The starting design was an 84-residue minibinder that sat against its target, a PIN domain-containing protein from Pseudidiomarina, through its third and fourth helices and the loop between them.

Target sequence: MEREDLILVDTNVIIEAHRASILNEMLGCLSLATVEMCVQETQTGAQNRDPWQNIDEGLIRERMQIFSPTDEDIVVASMALPGIGEVDAGELHLLTQAHFLADQDVWFLASPDKHPMRLAIEYGWRERLVSLERVYRLANSKRKLQLRENFTEAWHQAVCMQFTLNVLK

Starting binder sequence: QPPRKTFEEVVAEFEEEYGRLSPEELAEVRAAYEEVRAMAARGEISSRADIYEYNRRRYAGRPIDPTVALLGLLILRLGEAILQ

Predicted starting complex, target first:
């Protein structure tokens, strides 16, 4: 994984990167991408947030590549990828976009949630899954980092191993 | 709340956007619509996720060409009207 590689991030990765004060550095150093649904989710929030949790939509749209899968794209992906409709709307759109990325392209996916991670592993995308911690270390190898558990490399590797073993059964 | 769209209204809107369906395609879509409606009445389909899974099962083993994609989209819109 290199700084120029496309890294798809979900809503929760953007929010955690903002909370941990690493989002701006990541946007300045890395090739981050997301989907329109995830951008909207960062702005609407399902719950009240402290003012420091407010995400600058203008910065995201300026610095990230933003894909907009259509309903037709989602239908096509759902016919190819079992269970993709079980995840939330942002995750559904993100996994749909991942489906249309060519296998010859280098791309990665950062998601802290077990359900889309399990699906991604079942789809054969284990090597494309990355933690927020690992992504940030690409931008800065030294800064002390305090992330919530499901954004850490240790948690990510343990969960990916568990799901990889289940797929091999 | 606007009234639920009928099968005919959903199909007419779809055909305006994507072009006329053949009689064979319309028959296929109506059969799918009636099956989804029956499954919804039994509680077997209650969400968009269930409609996506219905499409996957219905078109299993067929190449996902532009026609299959458009029929799947129409079935999704019809299923949404049923669940509204």
């Amino acid at each position: 994984m290199e700084r120029e590689d496309l890294i798809l991030v979900d809503t929760n990765v953007i929010i955690e990167a903002h909370r941990a004060s690493i989002l701006n550095e990541m946007l300045g150093c890395l090739s981050l991408a997301t989907v329109e649904m995830c951008v909207q989710e960062t702005q609407t929030g399902a719950q009240n947030r402290d003012p420091w949790q407010n995400i600058d939509e203008g910065l995201i749209r300026e610095r990230m590549q933003i894909f907009s899968p259509t309903d037709e794209d989602i239908v096509v992906a759902s016919m190819a990828l079992p269970g993709i409709g079980e995840v939330d709307a942002g995750e559904l759109h993100l996994l749909t976009q991942a489906h249309f990325l060519a296998d010859q392209d280098v791309w990665f996916l950062a998601s802290p949630d077990k359900h889309p991670m399990r699906l991604a592993i079942e789809y054969g995308w284990r090597e494309r899954l990355v933690s927020l911690e690992r992504v940030y270390r690409l931008a800065n190898s030294k800064r002390k980092l305090q992330l919530r558990e499901n954004f850490t490399e240790a948690w990510h590797q343990a969960v990916c191993m568990q799901f990889t073993l289940n797929v091999l059964k | 709340q606007p009234p639920r769209k009928t099968f005919e209204e959903v199909v007419a809107e779809f055909e305006e956007e994507y072009g006329r369906l053949s009689p064979e395609e319309l028959a296929e879509v109506r059969a799918a619509y009636e099956e989804v409606r029956a499954m919804a009445a039994r509680g077997e389909i209650s969400s968009r996720a269930d409609i996506y899974e219905y499409n996957r099962r219905r078109y299993a083993g067929r190449p996902i060409d532009p026609t299959v994609a458009l029929l799947g989209l129409l079935i999704l819109r019809l299923g949404e009207a049923i669940l509204q």

On binder helix 3, Ala49 lay against target Gly85, and Tyr52 against target Ile74, Ser78 and Leu92. The binder's Asn55, Arg56, Tyr59, Ile64 and Val68 surrounded target Met79. On helix 4, Leu73 and Leu76 met target Val75, with Leu73 also reaching target Asp71 and Glu72. All structures and outcomes here were computed, and experiments might show otherwise. Each design was made from, and compared with, the best one so far, called the reference.

Under the mutations A49I, Y59L and L73I, the binder's predicted affinity fell steeply. The original residues had touched target Gly85, Met79 and the patch around Val75, respectively. The variant could not be placed reliably, so although branched isoleucines may have fitted these helical sites poorly, no new contacts were available to explain the loss.

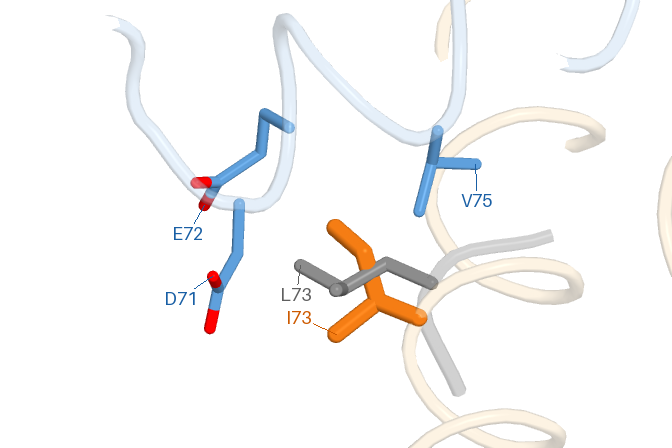
L73I beside target Asp71, Glu72 and Val75, with the old side chain in gray, the new one in orange and target residues in blue. Each close-up shows one of several predicted models, with close polar atoms joined by dashes; the text follows the consensus of the predictions, so the two can differ.

Modeling suggested that, upon I64M, V68L and L73K, the binder lost much of its affinity. Lys73 formed salt bridges with target Asp71 and Glu72, and Leu68 still met target Met79. However, Met64 in the loop lacked isoleucine's contact with target Ala80, and binder Tyr52 left target Leu92. The new charge pairs apparently did not make up for the lost packing.

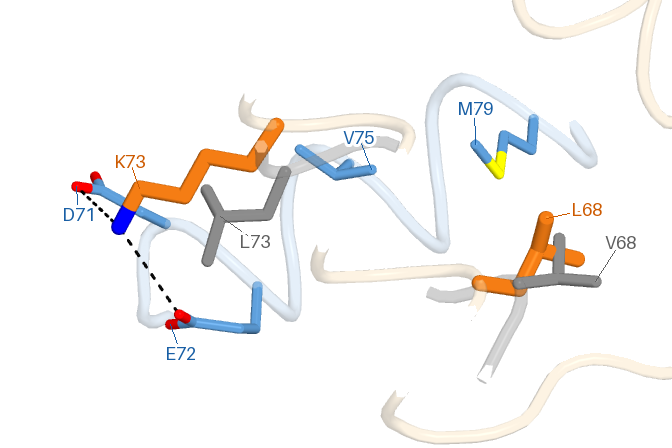
L73K and V68L with target Asp71, Glu72, Val75 and Met79.

With Y52M, A69G and L73M, the modeled complex seemed more loosely bound. Met73 kept leucine's partners, and binder position 69 remained at the fringe of the interface. Met52 held target Ser78 but lost Ile74 and Leu92, suggesting that a flexible chain spanned these hydrophobic residues less well than a ring.

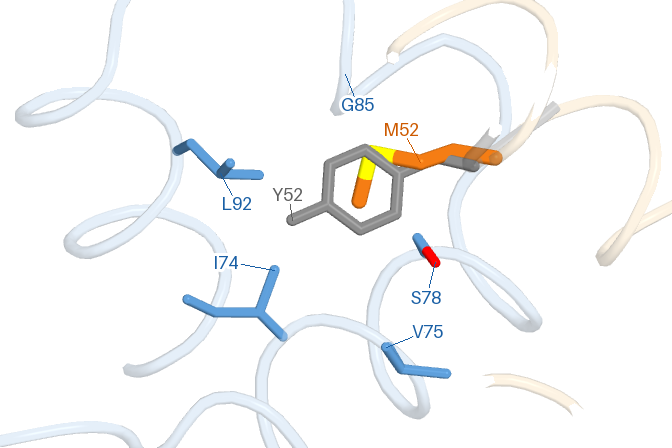
Y52M among target Ile74, Ser78, Gly85 and Leu92.

The R48Y, A69S and L73E variant was predicted to be a much worse binder than the reference. Tyr48 made no lasting contact, Ser69 gained a hydrogen bond to target Glu72, and binder Asn55 came away from target Met79. Glu73 brought a negative charge close to target Asp71, making repulsion a plausible contributor.

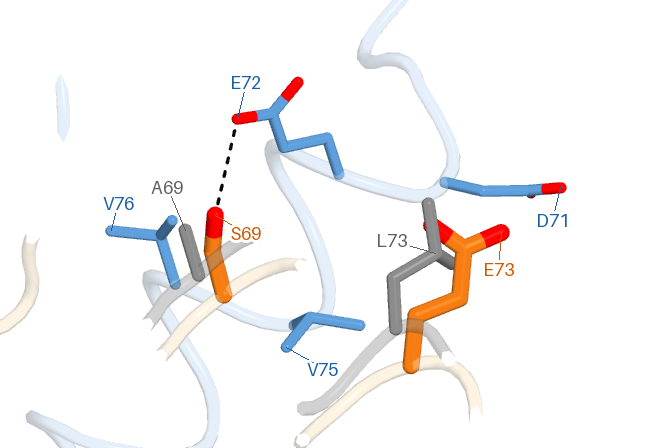
L73E and A69S near target Asp71, Glu72, Val75 and Val76.

Against the target, the L70R, G72E and L76Q variant performed far worse than the reference in the predictions. Its binding position was uncertain. In the reference, binder Leu70 had grazed target Glu72, binder Gly72 had lain near target Val75 and Met79, and Leu76 had rested on that valine. Larger or more polar groups on helix 4 may have suited the nonpolar Val75 and Met79 poorly.

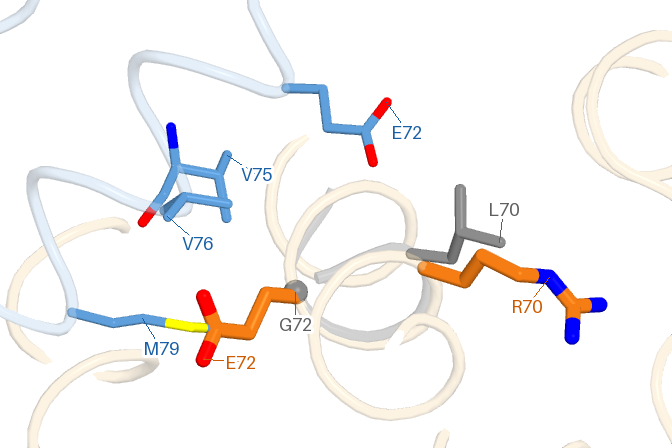
G72E and L70R, laid onto the earlier design's pose, with target Glu72, Val75, Val76 and Met79.

Under A49Q, R56I and I64V, computed affinity dropped sharply. Ala49 had contacted target Gly85, Arg56 target Met79 and Pro82, and Ile64 target Val76, Met79 and Ala80. Shortening two side chains around the methionine could have loosened the fit, but no dependable arrangement of the complex emerged to show this.

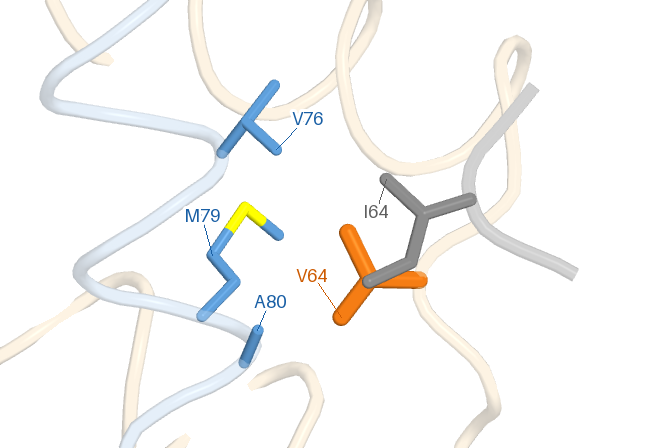
I64V beside target Val76, Met79 and Ala80.

Upon R48Y, R56Q and L73F, modeling indicated a large loss of affinity. Arg48 had made no stable contact, whereas Arg56 had lain on target Met79 and Pro82, and Leu73 on target Asp71, Glu72 and Val75. With no trustworthy placement of the variant, the cause remained open.

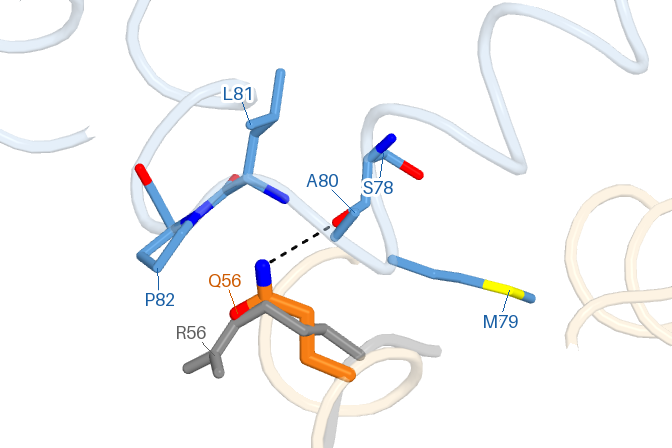
R56Q near target Ser78, Met79 and Pro82.

With A49L, G72A and L73F, the predicted complex appeared much more loosely bound. Ala72 reached target Met79, while binder Arg48 gained a salt bridge to target Asp71 and Tyr52 a contact with target Val75. Against this, Phe73 lost that valine, Leu49 only brushed target Gly85, and Ile64 left target Val76. The added bulk may have shifted how the helices were seated.

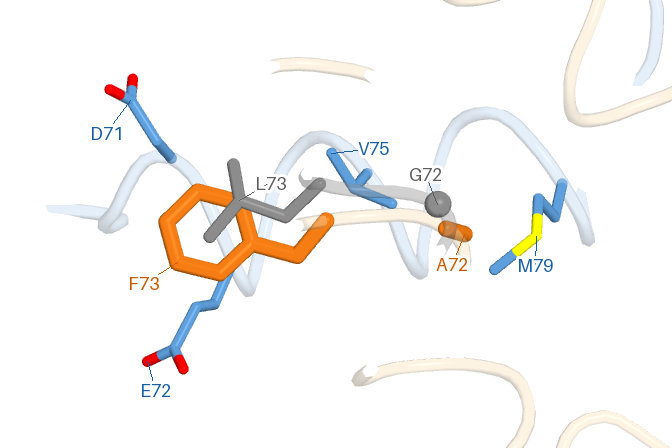
L73F and G72A with target Asp71, Glu72, Val75 and Met79.

The Y18L, E53N and A69F design was computed to be a far poorer binder than the reference. All three original residues had made only glancing contacts: Tyr18 on helix 1 with target Glu72, Glu53 with target Gly83, and Ala69 with target Glu72, Val75 and Val76. A ring at position 69 may have lacked room, though the variant's position was too uncertain to tell.

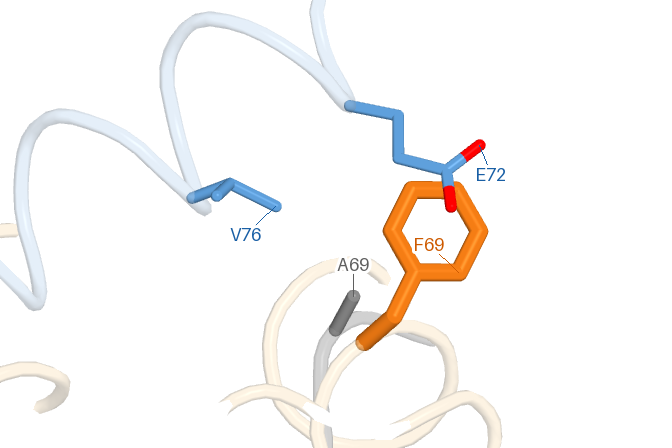
A69F, laid onto the earlier design's pose, with target Glu72 and Val76.

The A49G, V68L and A69E variant performed worse than the reference when modeled against the target. Glu69 gained contact with target Val76 as binder Ile64 lost it. Gly49 and Leu68 only skimmed target Gly85 and Met79, respectively, which suggested that the original alanine and valine fitted these sites more closely.

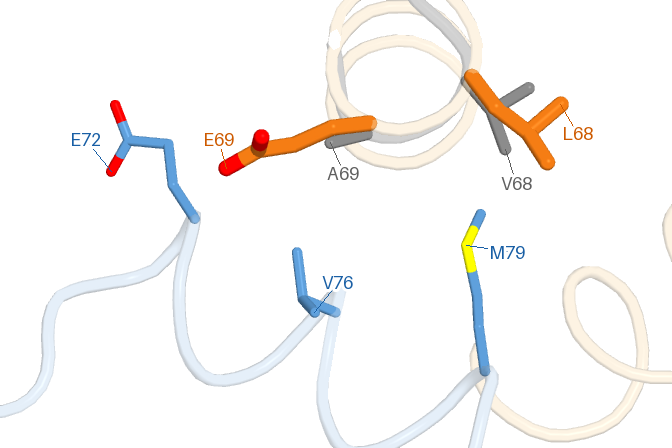
A69E and V68L with target Glu72, Val76 and Met79.

Under P66E, T67I and A69G, predicted affinity rose, and this design became the reference. Binder positions 66 and 67, early in helix 4, had no persistent target contact before or after, and Gly69 stayed in light contact with target Val75 and Val76. The contacts did not explain the gain. A change in the helix's conformation was possible, but no single mutation could be credited.

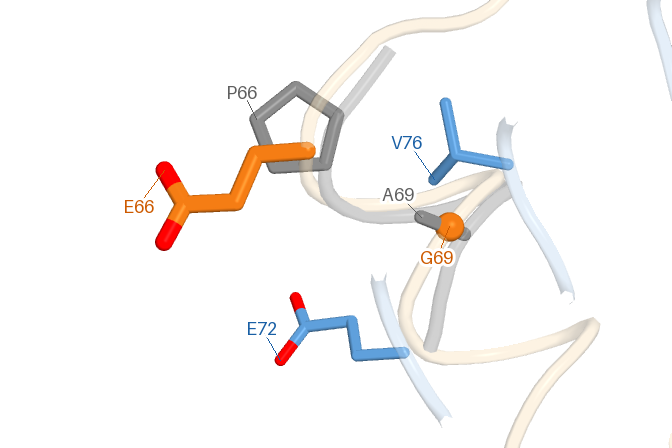
A69G and P66E with target Glu72 and Val76.

Modeling suggested that, upon Y52F, G79A and E80Q, the binder gained affinity, and these mutations were also carried forward. Phe52 contacted target Ile74, Ser78, Gly85 and Leu92, as tyrosine had in the preceding reference, while binder positions 79 and 80 stayed off the interface. Removing the hydroxyl may have suited this largely nonpolar site, or alanine may have stabilized helix 4 better than glycine.

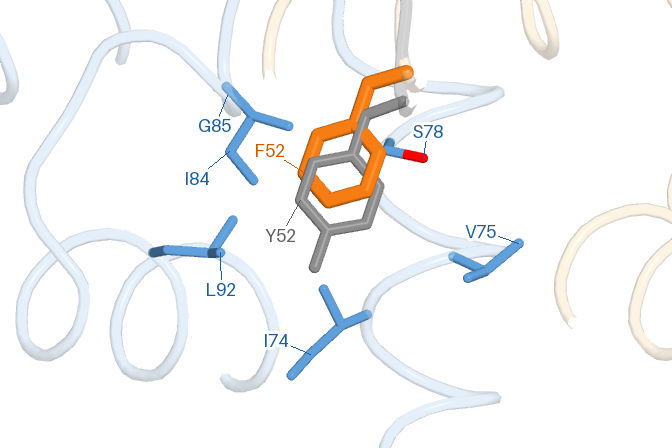
Y52F among target Ile74, Ser78, Gly85 and Leu92.

With F52S, V68L and G69R, the complex seemed far less tightly bound in the prediction. No reliable binding position was found. Serine removed the ring that had spanned target Ile74 and Leu92, leucine enlarged a neighbor of target Met79, and arginine put a long charged chain where glycine had approached target Val75 and Val76. Any of these could have contributed.

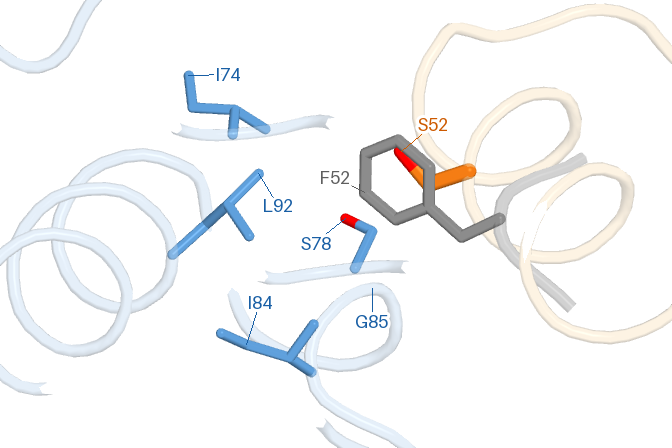
F52S with target Ile74, Ser78, Gly85 and Leu92.

The A49M, L73A and L76E variant was expected to be a much weaker binder than the reference. It adopted a different pose, with Ala73 on target Gln157, Glu76 near target Arg126 and Gln157, and Met49 grazing target Leu168. Removing both leucines that had covered target Val75 may have cost helix 4 its hydrophobic hold on the original site.

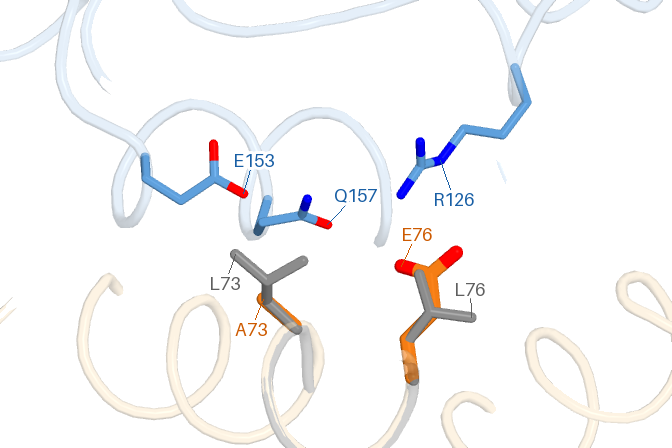
L73A and L76E, with the old binder laid onto the new pose, near target Arg126, Glu153 and Gln157.

Against the target, the modeled A49R, I64V and G72T variant fared far worse than the reference. Arg49 reached target Glu86 as well as Gly85, but the shorter Val64 lost target Ala80, and binder Phe52 exchanged target Ile74 for Ile84. Thr72 met target Met79 while binder Asn55 and Val68 lost it, consistent with crowding around the methionine.

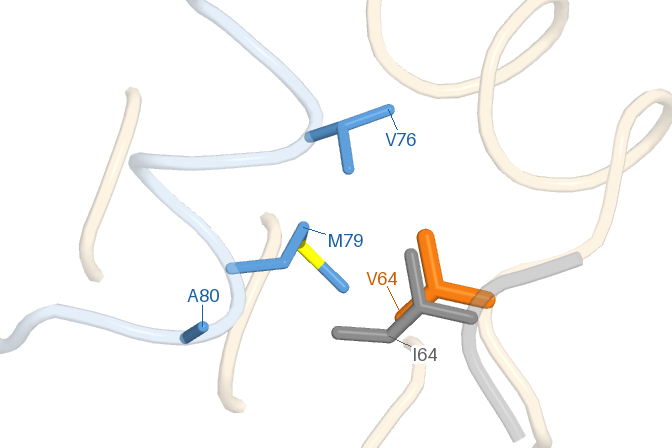
I64V with target Val76, Met79 and Ala80.

Under R48E, V68T and L76F, the computed affinity moved downward. Arg48 lay against target Leu92 in this reference, a contact that Glu48 lacked, and the more polar Thr68 scarcely reached target Met79. Phe76 stayed on target Val75, but binder Asn55, Leu70 and Leu73 lost target Met79, Glu72 and Val75, respectively. A new hydrogen bond from binder Glu53 to the backbone of target Gly83 seemingly did not compensate.

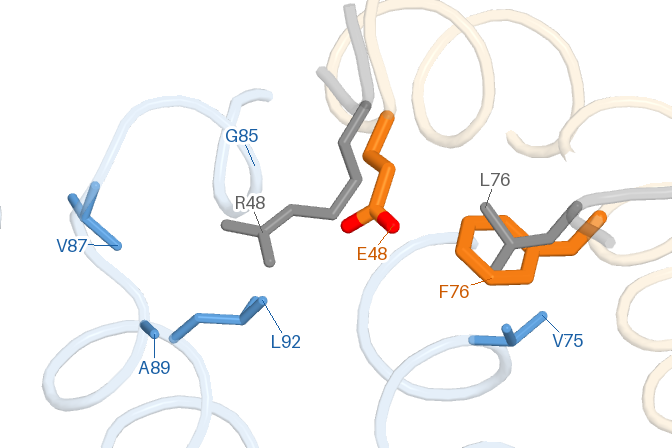
R48E and L76F with target Val75, Gly85, Ala89 and Leu92.

Upon R56Q, I64M and L70Y, the binder was predicted to lose a great deal of affinity. Gln56 kept target Met79 and hydrogen-bonded to the backbone of target Ser78, but no longer reached Pro82. Met64 again missed target Ala80, and Tyr70 only brushed target Glu72, on which Leu70 had rested. Thinner packing across these sites probably outweighed the added bond.

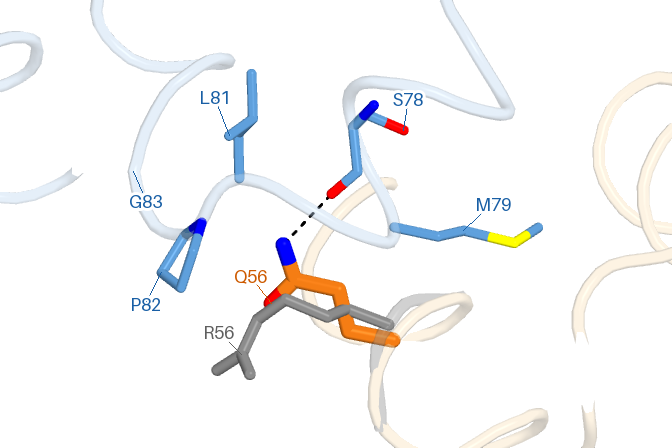
R56Q beside target Ser78, Met79, Pro82 and Gly83.

With Y59F, I64E and R77I, the modeled complex seemed more loosely bound. Phe59 retained target Met79, while Ile77 lost arginine's faint contact with target Asp71. Glu64 kept target Val76 and hydrogen-bonded to target His99 but gave up Met79 and Ala80, suggesting that a carboxylate was a poor substitute on this hydrophobic patch.

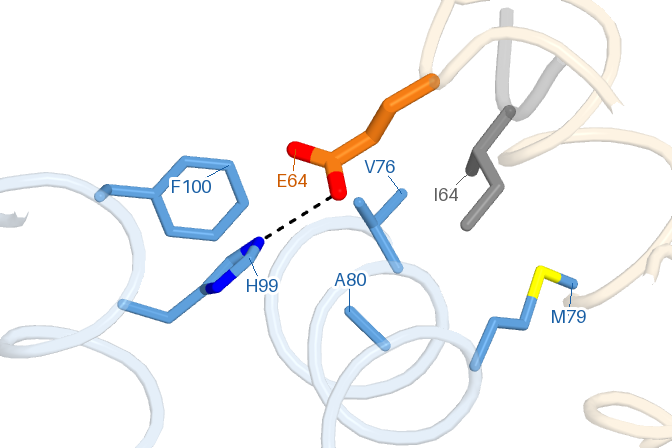
I64E with target Val76, Met79, Ala80 and His99.

The best design overall carried Y52F, P66E, T67I, A69G, G79A and E80Q. It was predicted to bind far better than the starting design, and its interface was modeled with confidence.

Final binder sequence: QPPRKTFEEVVAEFEEEYGRLSPEELAEVRAAYEEVRAMAARGEISSRADIFEYNRRRYAGRPIDEIVGLLGLLILRLAQAILQ

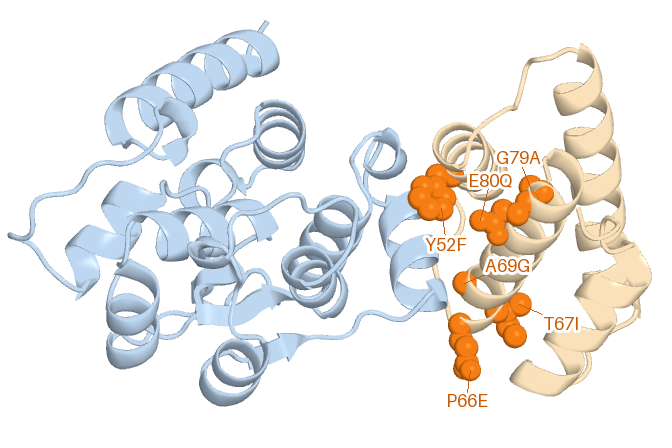
The whole final complex, with the target in pale blue, the binder in pale orange and side chains that differ from the start as orange spheres.

The predictions favored a binder that covered this target's nonpolar surface closely, although mutations always came in groups and the preference at each position was therefore inferred. On helix 3, they favored an aromatic ring at position 52, phenylalanine in the best design, against target Ile74 and Leu92, with a small alanine at 49 against target Gly85 and long arginines at 48 and 56 reaching target Leu92 and Pro82. Target Met79 was best enclosed by binder Asn55, Arg56, Tyr59, Ile64 and Val68, with isoleucine the only residue tried at 64 that was seen to reach target Ala80 as well. On helix 4, they favored leucines at 70, 73 and 76 across target Asp71, Glu72 and Val75, and glycines at 69 and 72. They disfavored designs that removed the ring at 52, added bulk at 49, 68, 69 or 72, or put charge at 64, 73 or 76, even when new salt bridges or hydrogen bonds formed.